Mutating a minibinder against a response regulator receiver domain

The site posed a mixed chemical problem: a binder had to cover a patch of alanine, valine, leucine and proline while accommodating the acidic side chains along its edge. Nonpolar groups generally benefit from burial, whereas carboxylates need water or a polar partner. The target was a response regulator receiver domain-containing protein from Stappiaceae, and the binder was a 73-residue minibinder. All structures and effects on binding were computed rather than measured, and may be mistaken.

Target sequence: MQVYIIEDDMAVSDALSVLLEELGHQTVCFDDGEAFLDAARPGAGDMVIVDLGLPGIGGEEVVRQLESEQNPARFIVISGRSRTMIDRSLPVSRDDIVVLRKPLSLPSLVAHLN

Starting binder: MSEAEKVRLLQAFFRLFLEWLEEFRRENEGDEEDGEEGEEVIELLLRTFFRLARRYFPGFRSIEEVFRFLRQQ

Co-folded model of the target and the binder:
């Protein structure tokens, strides 16, 4: 599938990209949310992996903007914050957003990329 | 990108993969029945790390060379 990775840490984004390509996915990386929102048009069956700790517009705002446009892509949200704090900052209207905390569980990540 | 920046990036990849491996081992603590799955995850991580190392240092010919290089830093 096509996976969009929004992560400002190049070590993390490169590692995720190569890992997912080893698993047979196509990846596109963005190091900020504005560049992603300007350039990318995720479609049905696509996945967006977004770090909430982005500089500039935060990952929460990326999620909110795609939700407001009714974008059909699925989301995986990655954060080092507590689950309660993450849930308070994300749109409440989508119950299909996957939240993964750092440090990442590879089995959990891969299970959502089916 | 400078040589020093490439070395720091390679070290960051190594630390990240150790973190991912440790989290995987924590999740599978005491689960002997998934030994084959665990080997597949370790192999995936090593392949991924080796590809990343070669992206920035194309001269590495094996993962052992990468580990030797990192020990000298």
């Amino acid at each position: 599938m096509q996976v969009y990775i929004i992560e400002d840490d190049m070590a993390v984004s490169d590692a995720l990209s190569v890992l997912l390509e080893e698993l047979g996915h196509q990846t596109v990386c963005f190091d900020d949310g504005e560049a992603f929102l300007d350039a990318a048009r995720p479609g049905a069956g696509d996945m967006v992996i977004v770090d909430l700790g982005l500089p500039g517009i935060g990952g929460e705002e990326v999620v909110r903007q795609l939700e407001s446009e009714q974008n059909p892509a699925r989301f995986i949200v990655i954060s080092g914050r507590s689950r309660t704090m993450i849930d308070r900052s994300l749109p409440v209207s989508r119950d299909d957003i996957v939240v993964l905390r750092k440090p990442l569980s590879l089995p959990s990540l891969v299970a959502h990329l089916n | 990108m400078s040589e020093a920046e490439k070395v720091r990036l390679l070290q960051a990849f190594f630390r990240l993969f150790l973190e991912w491996l440790e989290e995987f081992r924590r999740e599978n603590e005491g689960d002997e029945e998934d030994g084959e799955e665990g080997e597949e995850v370790i192999e995936l991580l090593l392949r991924t790390f080796f590809r990343l190392a070669r992206r920035y240092f194309p001269g590495f010919r094996s993962i052992e060379e990468v580990f030797r290089f990192l020990r000298q830093q």

Binder helix 1 laid W20 against target A15, L16, L104 and L106. Helix 2 ran along target V18 and L19 and met the acidic D14, E21 and E22. A script chose the mutations, all in the binder. Each variant was made from and compared with the reference, meaning the best design so far.

E3R + T48V gave a predicted gain and became the reference. Binder position 3 had no steady target contact in either form. In helix 2, valine kept threonine's contacts with target V18 and L19 and added E22. Replacing a hydroxyl with a methyl plausibly suited these mostly nonpolar neighbours, though neither mutation was tested alone.

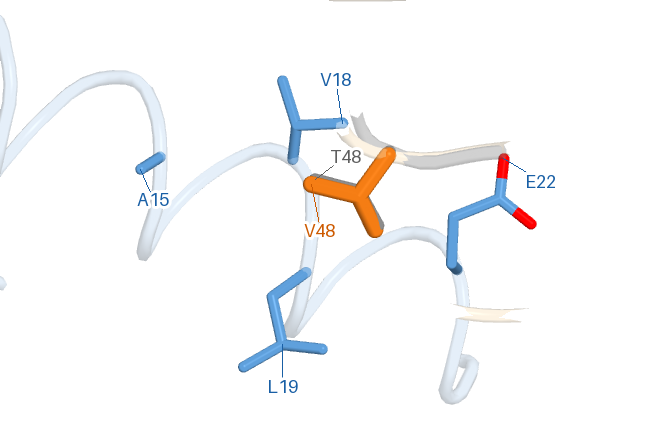
T48V beside target A15, V18, L19 and E22, with the old side chain gray, the new one orange and target residues blue. These views use one predicted model apiece and draw its polar contacts as dashes; the text counts only contacts that most of the models share.

R51W scored below the reference. Arginine had rested against target V18 and formed salt bridges with E21 and E22. Tryptophan kept only the V18 contact, suggesting that a broad ring could not make up for the lost charge pairing.

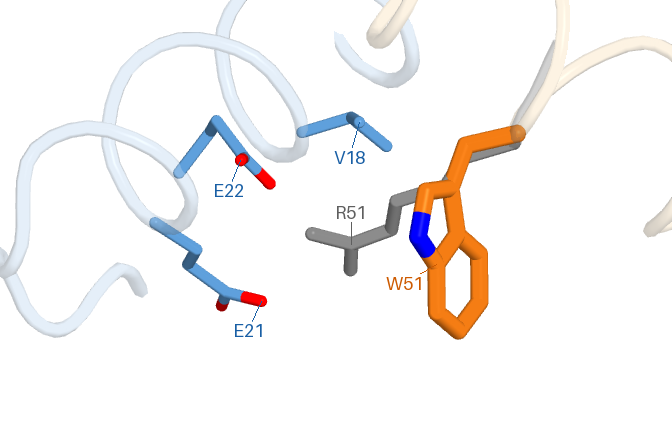
R51W with target V18, E21 and E22.

E23R was more likely to bind, by the model, and was carried forward. In helix 1, glutamate had touched target S105. Arginine kept that contact, lay against P103 and hydrogen-bonded to its backbone. The likely advantage was that arginine can donate a hydrogen bond to a backbone carbonyl, which a carboxylate cannot.

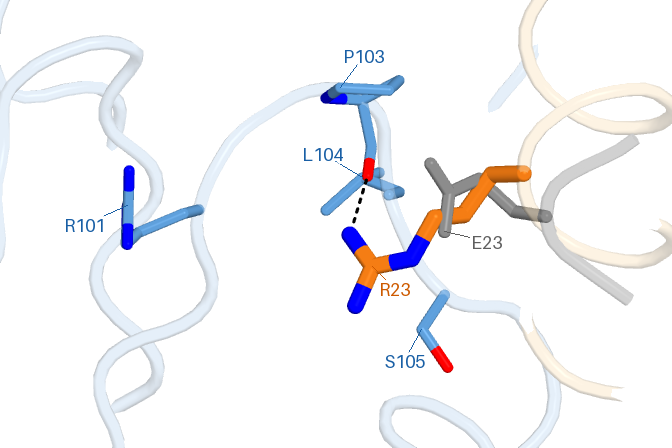
E23R near target P103, L104 and S105.

F13M + E27F brought a large predicted loss. Methionine preserved the contacts with target A11 and D14. Binder F27 leaned on target P107 but gave up the hydrogen bond to S105, and binder W20 lost target L104. The missing hydrogen bond was a plausible cause, although the pair left that unresolved.

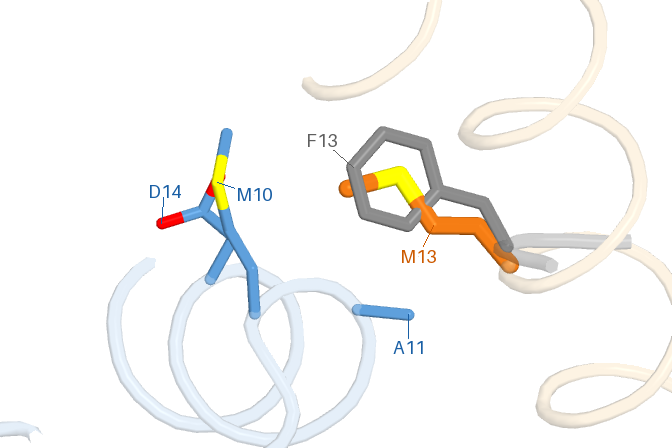
F13M with target M10, A11 and D14.

With R23H + L45A, predicted affinity was much lower. Histidine touched target S105 but no longer reached P103, while alanine only grazed target L106, which leucine had covered. Binder W20 also lost target L16 and L104. Either shortening could have loosened this end of the interface.

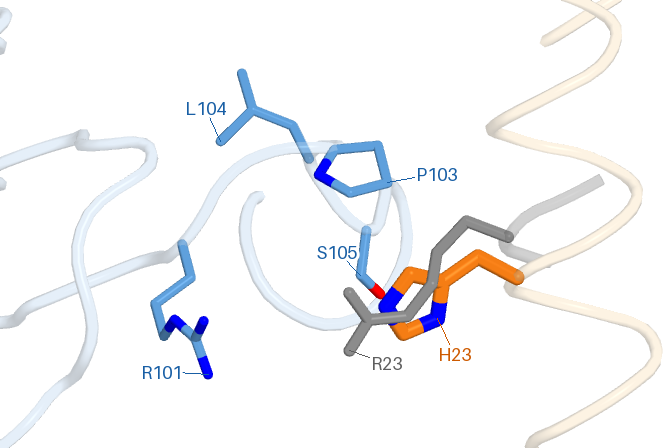
R23H near target P103, L104 and S105.

M1I + E27L scored far below the reference. Binder position 1 lost a marginal contact with target M10. Leucine at 27 traded the hydrogen bond to target S105 for contact with P107, and binder W20 lost target L16 and L104. The resemblance to the E27F variant suggested that position 27 needed a polar group.

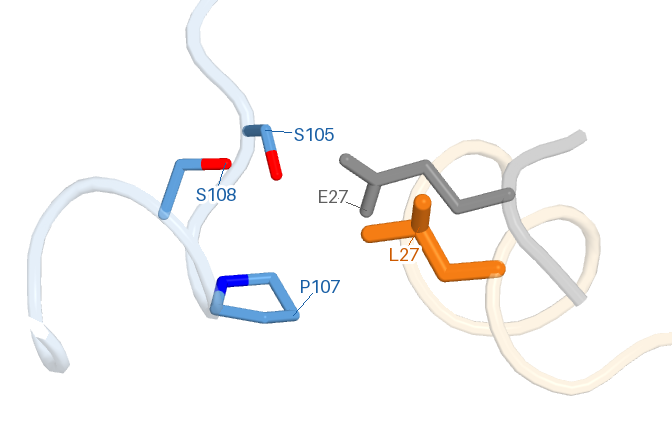
E27L beside target S105, P107 and S108.

R51W, tried on the reference that now carried R23, was a predicted loss again. The salt bridges to target E21 and E22 disappeared, and the ring merely brushed V18 and E22. The repeat supported a role for positive charge here.

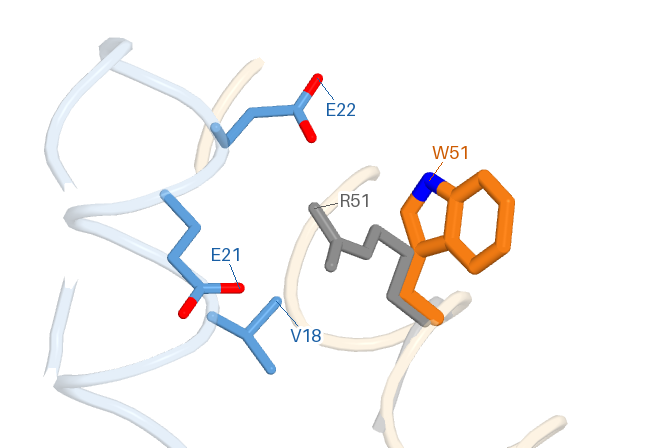
R51W beside target V18, E21 and E22.

L16V + L44F was much less likely to bind, by the model. Binder position 16 shifted its contact from target V12 to A11. Phenylalanine at 44 kept target L19 and E22 and added L23. The ring may have fitted poorly, but the contacts did not explain so large a loss.

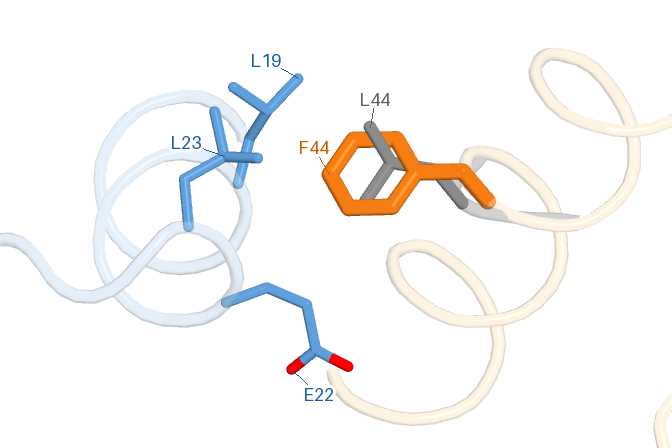
L44F with target L19, E22 and L23.

F13E + F49L left predicted affinity about the same and was not kept. Glutamate still touched target A11, but put a negative charge near D14, where phenylalanine had rested. Binder position 49 had no steady target contact before or after. Any repulsion was apparently tolerated or offset.

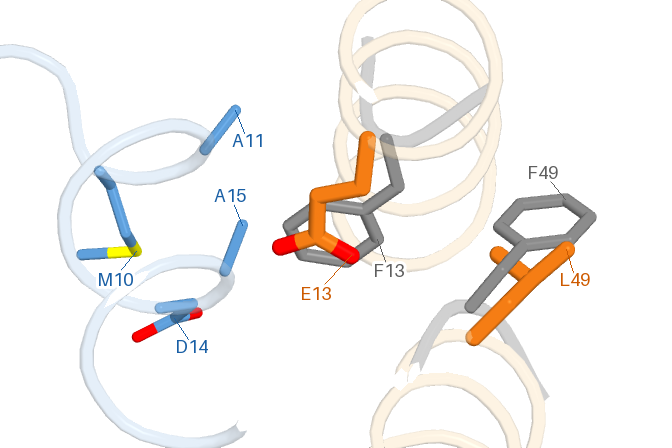
F13E + F49L, with target M10, A11, D14 and A15.

L52K produced a large predicted loss. Leucine in helix 2 had sat against target D14, A15 and V18, and the variant could not be placed reliably on the target. Despite the nearby aspartate, lysine probably brought a charge into a spot that called for nonpolar packing.

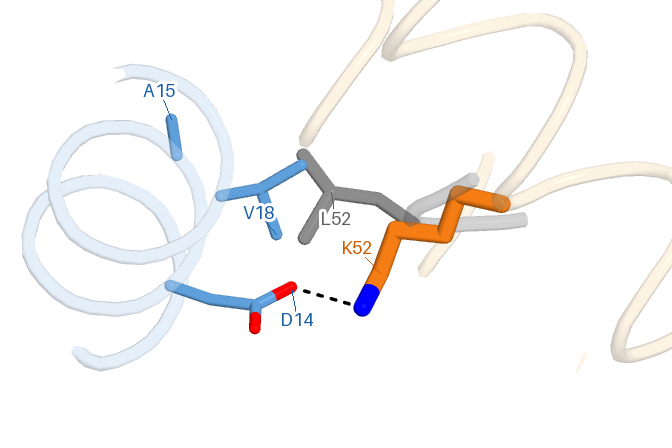
L52K with target D14, A15 and V18.

L16V alone scored about level with the reference, which stayed unchanged. Valine kept target V12 and added A11, so a smaller aliphatic residue seemed acceptable. This pointed to L44F, alone or in combination, as the source of the earlier pair's loss.

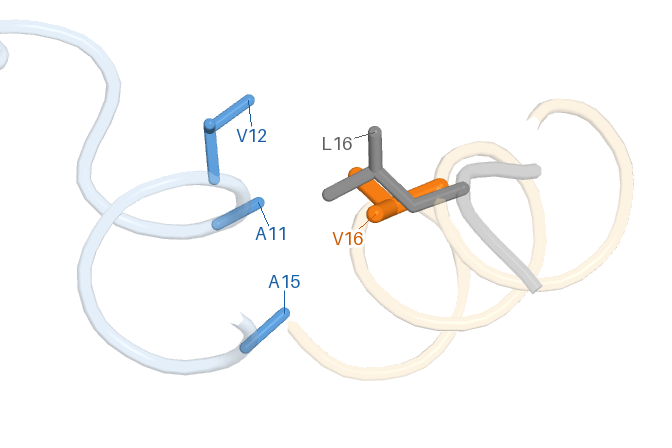
L16V near target A11, V12 and A15.

For F24W + R55W, predicted affinity was lower. Binder position 24 still met target P107. At 55, tryptophan lay against target D14 and V18 in place of the salt bridge to D14. Losing that charge pair could have been the cost, though added bulk at 24 could not be excluded.

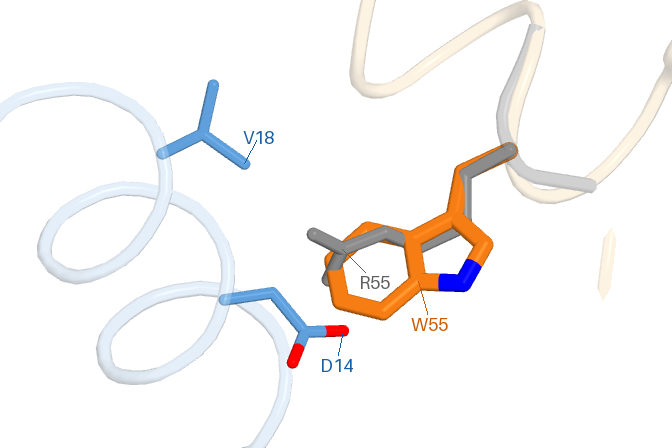
R55W with target D14 and V18.

F13E + G38E scored above the reference and replaced it. Binder E13 again kept target A11 and sat near the like charge of D14, while position 38 had no steady target contact in either form. Binder F17, L44 and R47 gained contacts with target A15, L23 and E22, respectively, as some packing on target P103 and S105 was lost. Since F13E had brought no gain alongside F49L, replacing flexible glycine may have helped by steadying helix 2, but G38E was never isolated.

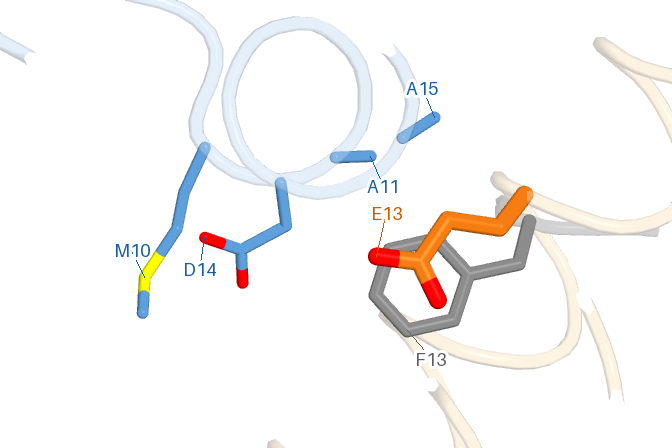
F13E beside target M10, A11, D14 and A15.

F17V made little predicted difference and was not retained. The shorter side chain lost target A15, and binder W20 lost target L16. The newly acquired A15 contact therefore seemed dispensable.

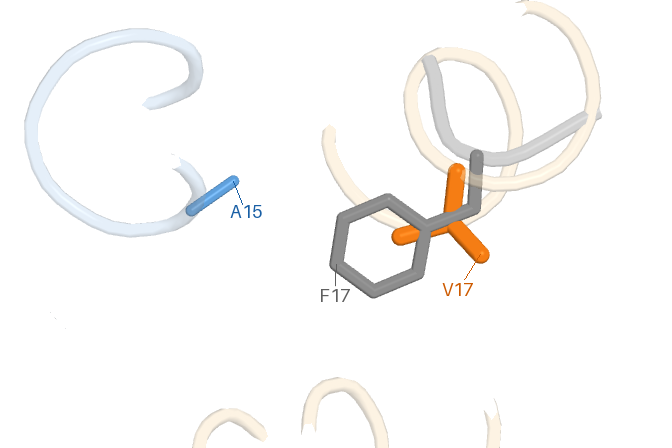
F17V with target A15.

L45M + R55E made binding much less likely, by the model. Methionine maintained the contact with target L106. Glutamate lost the salt bridge to target D14 and only skimmed V18, while binder W20 lost target A15. Reversing the charge beside an aspartate was the likelier cause, though it was not tested separately.

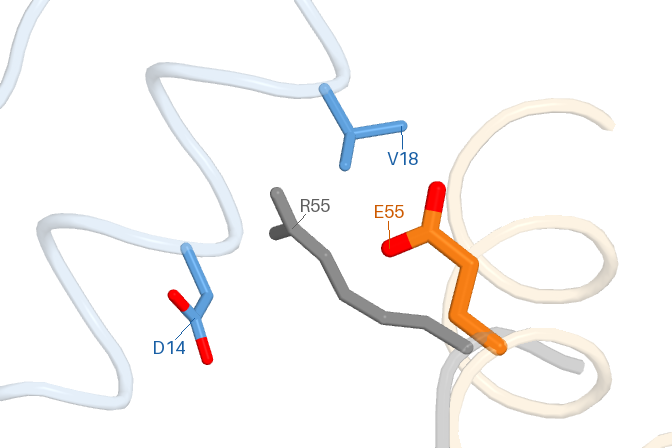
R55E near target D14 and V18.

D34G + E36R was predicted to be roughly neutral, and the reference stood. Neither binder position, one in a loop and one in helix 2, held a steady target contact before or after, which fitted the outcome.

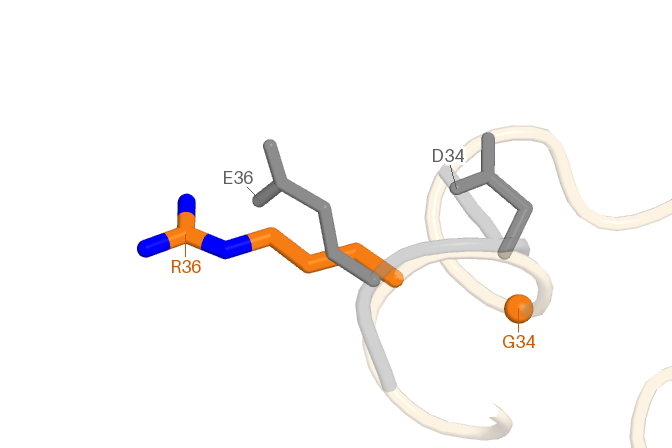
D34G + E36R, with no target residue close enough to be drawn.

With F24M, predicted affinity hardly moved, so phenylalanine stayed. Methionine preserved the contact with target P107, although binder W20 lost target A15. A flexible nonpolar chain apparently served about as well as a ring against this proline.

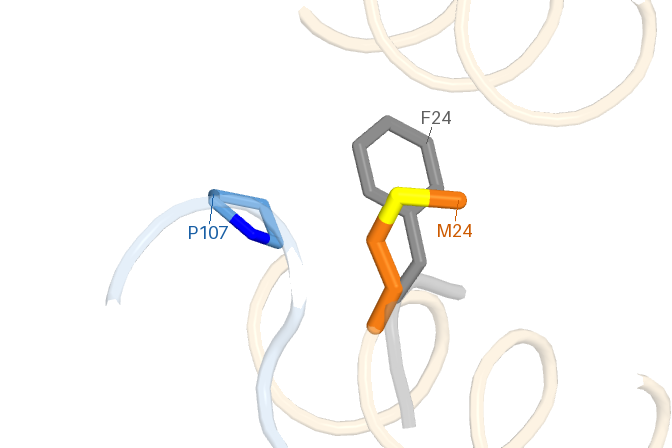
F24M beside target P107.

I42T + R55P scored far below the reference. Binder position 42 had no steady target contact either way. Proline removed the salt bridge to target D14, and neighbouring binder Y56 lost its hydrogen bond to the same residue. Proline may also have distorted helix 2, and threonine may have weakened the binder's own packing.

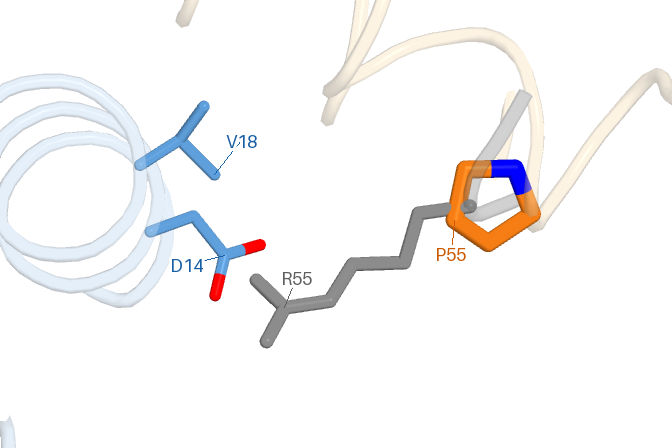
R55P with target D14 and V18.

R47Y led to a large predicted loss. Arginine had lain against target E22 and formed a salt bridge with it. The variant had no dependable bound arrangement, so its contacts were unknown, but removing a partner for that carboxylate was a reasonable explanation.

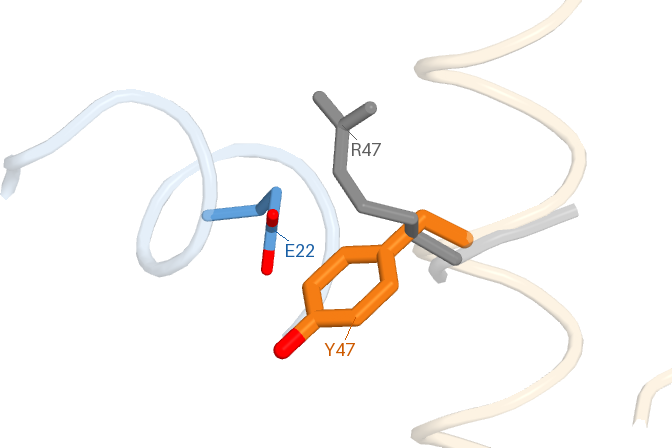
R47Y near target E22, with the variant laid onto the earlier design's pose.

The best design carried E3R + F13E + E23R + G38E + T48V, and its predicted affinity was far higher than that of the start. Its interface was modelled with confidence.

Final binder: MSRAEKVRLLQAEFRLFLEWLERFRRENEGDEEDGEEEEEVIELLLRVFFRLARRYFPGFRSIEEVFRFLRQQ

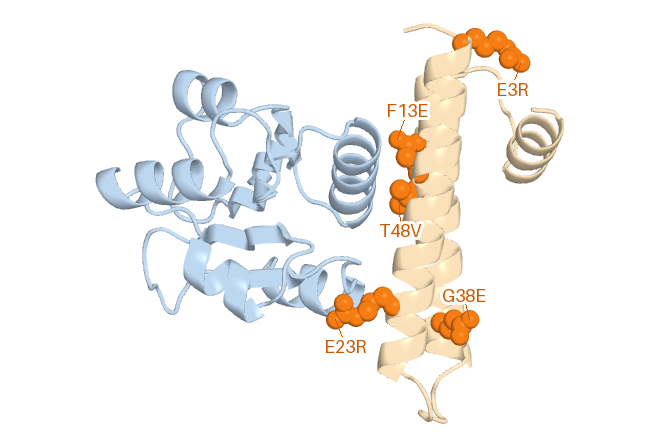
The whole final complex, with the target pale blue, the binder pale orange and side chains that differ from the start as orange spheres.

The predictions favored a nonpolar centre, with binder W20 spanning target A15, L16, L19, L104 and L106, and aliphatic side chains at binder positions 44, 45, 48 and 52. Along the acidic edge, they favored arginine at binder 47, 51 and 55, facing target E22, E21 and D14, with binder Y56 also hydrogen-bonding to D14. At the target's loop, they favored a long donor at binder 23 for the P103 backbone and glutamate at binder 27 for S105. Several of these preferences rested on paired mutations or on contacts alone.

Binder positions 16, 17 and 24 tolerated the smaller or more flexible nonpolar residues tried. The changes to avoid, by the model, were replacing the arginines facing the acidic edge and putting lysine at 52, and probably also placing a ring at 44 or trading the hydrogen bond at 27 for nonpolar contact.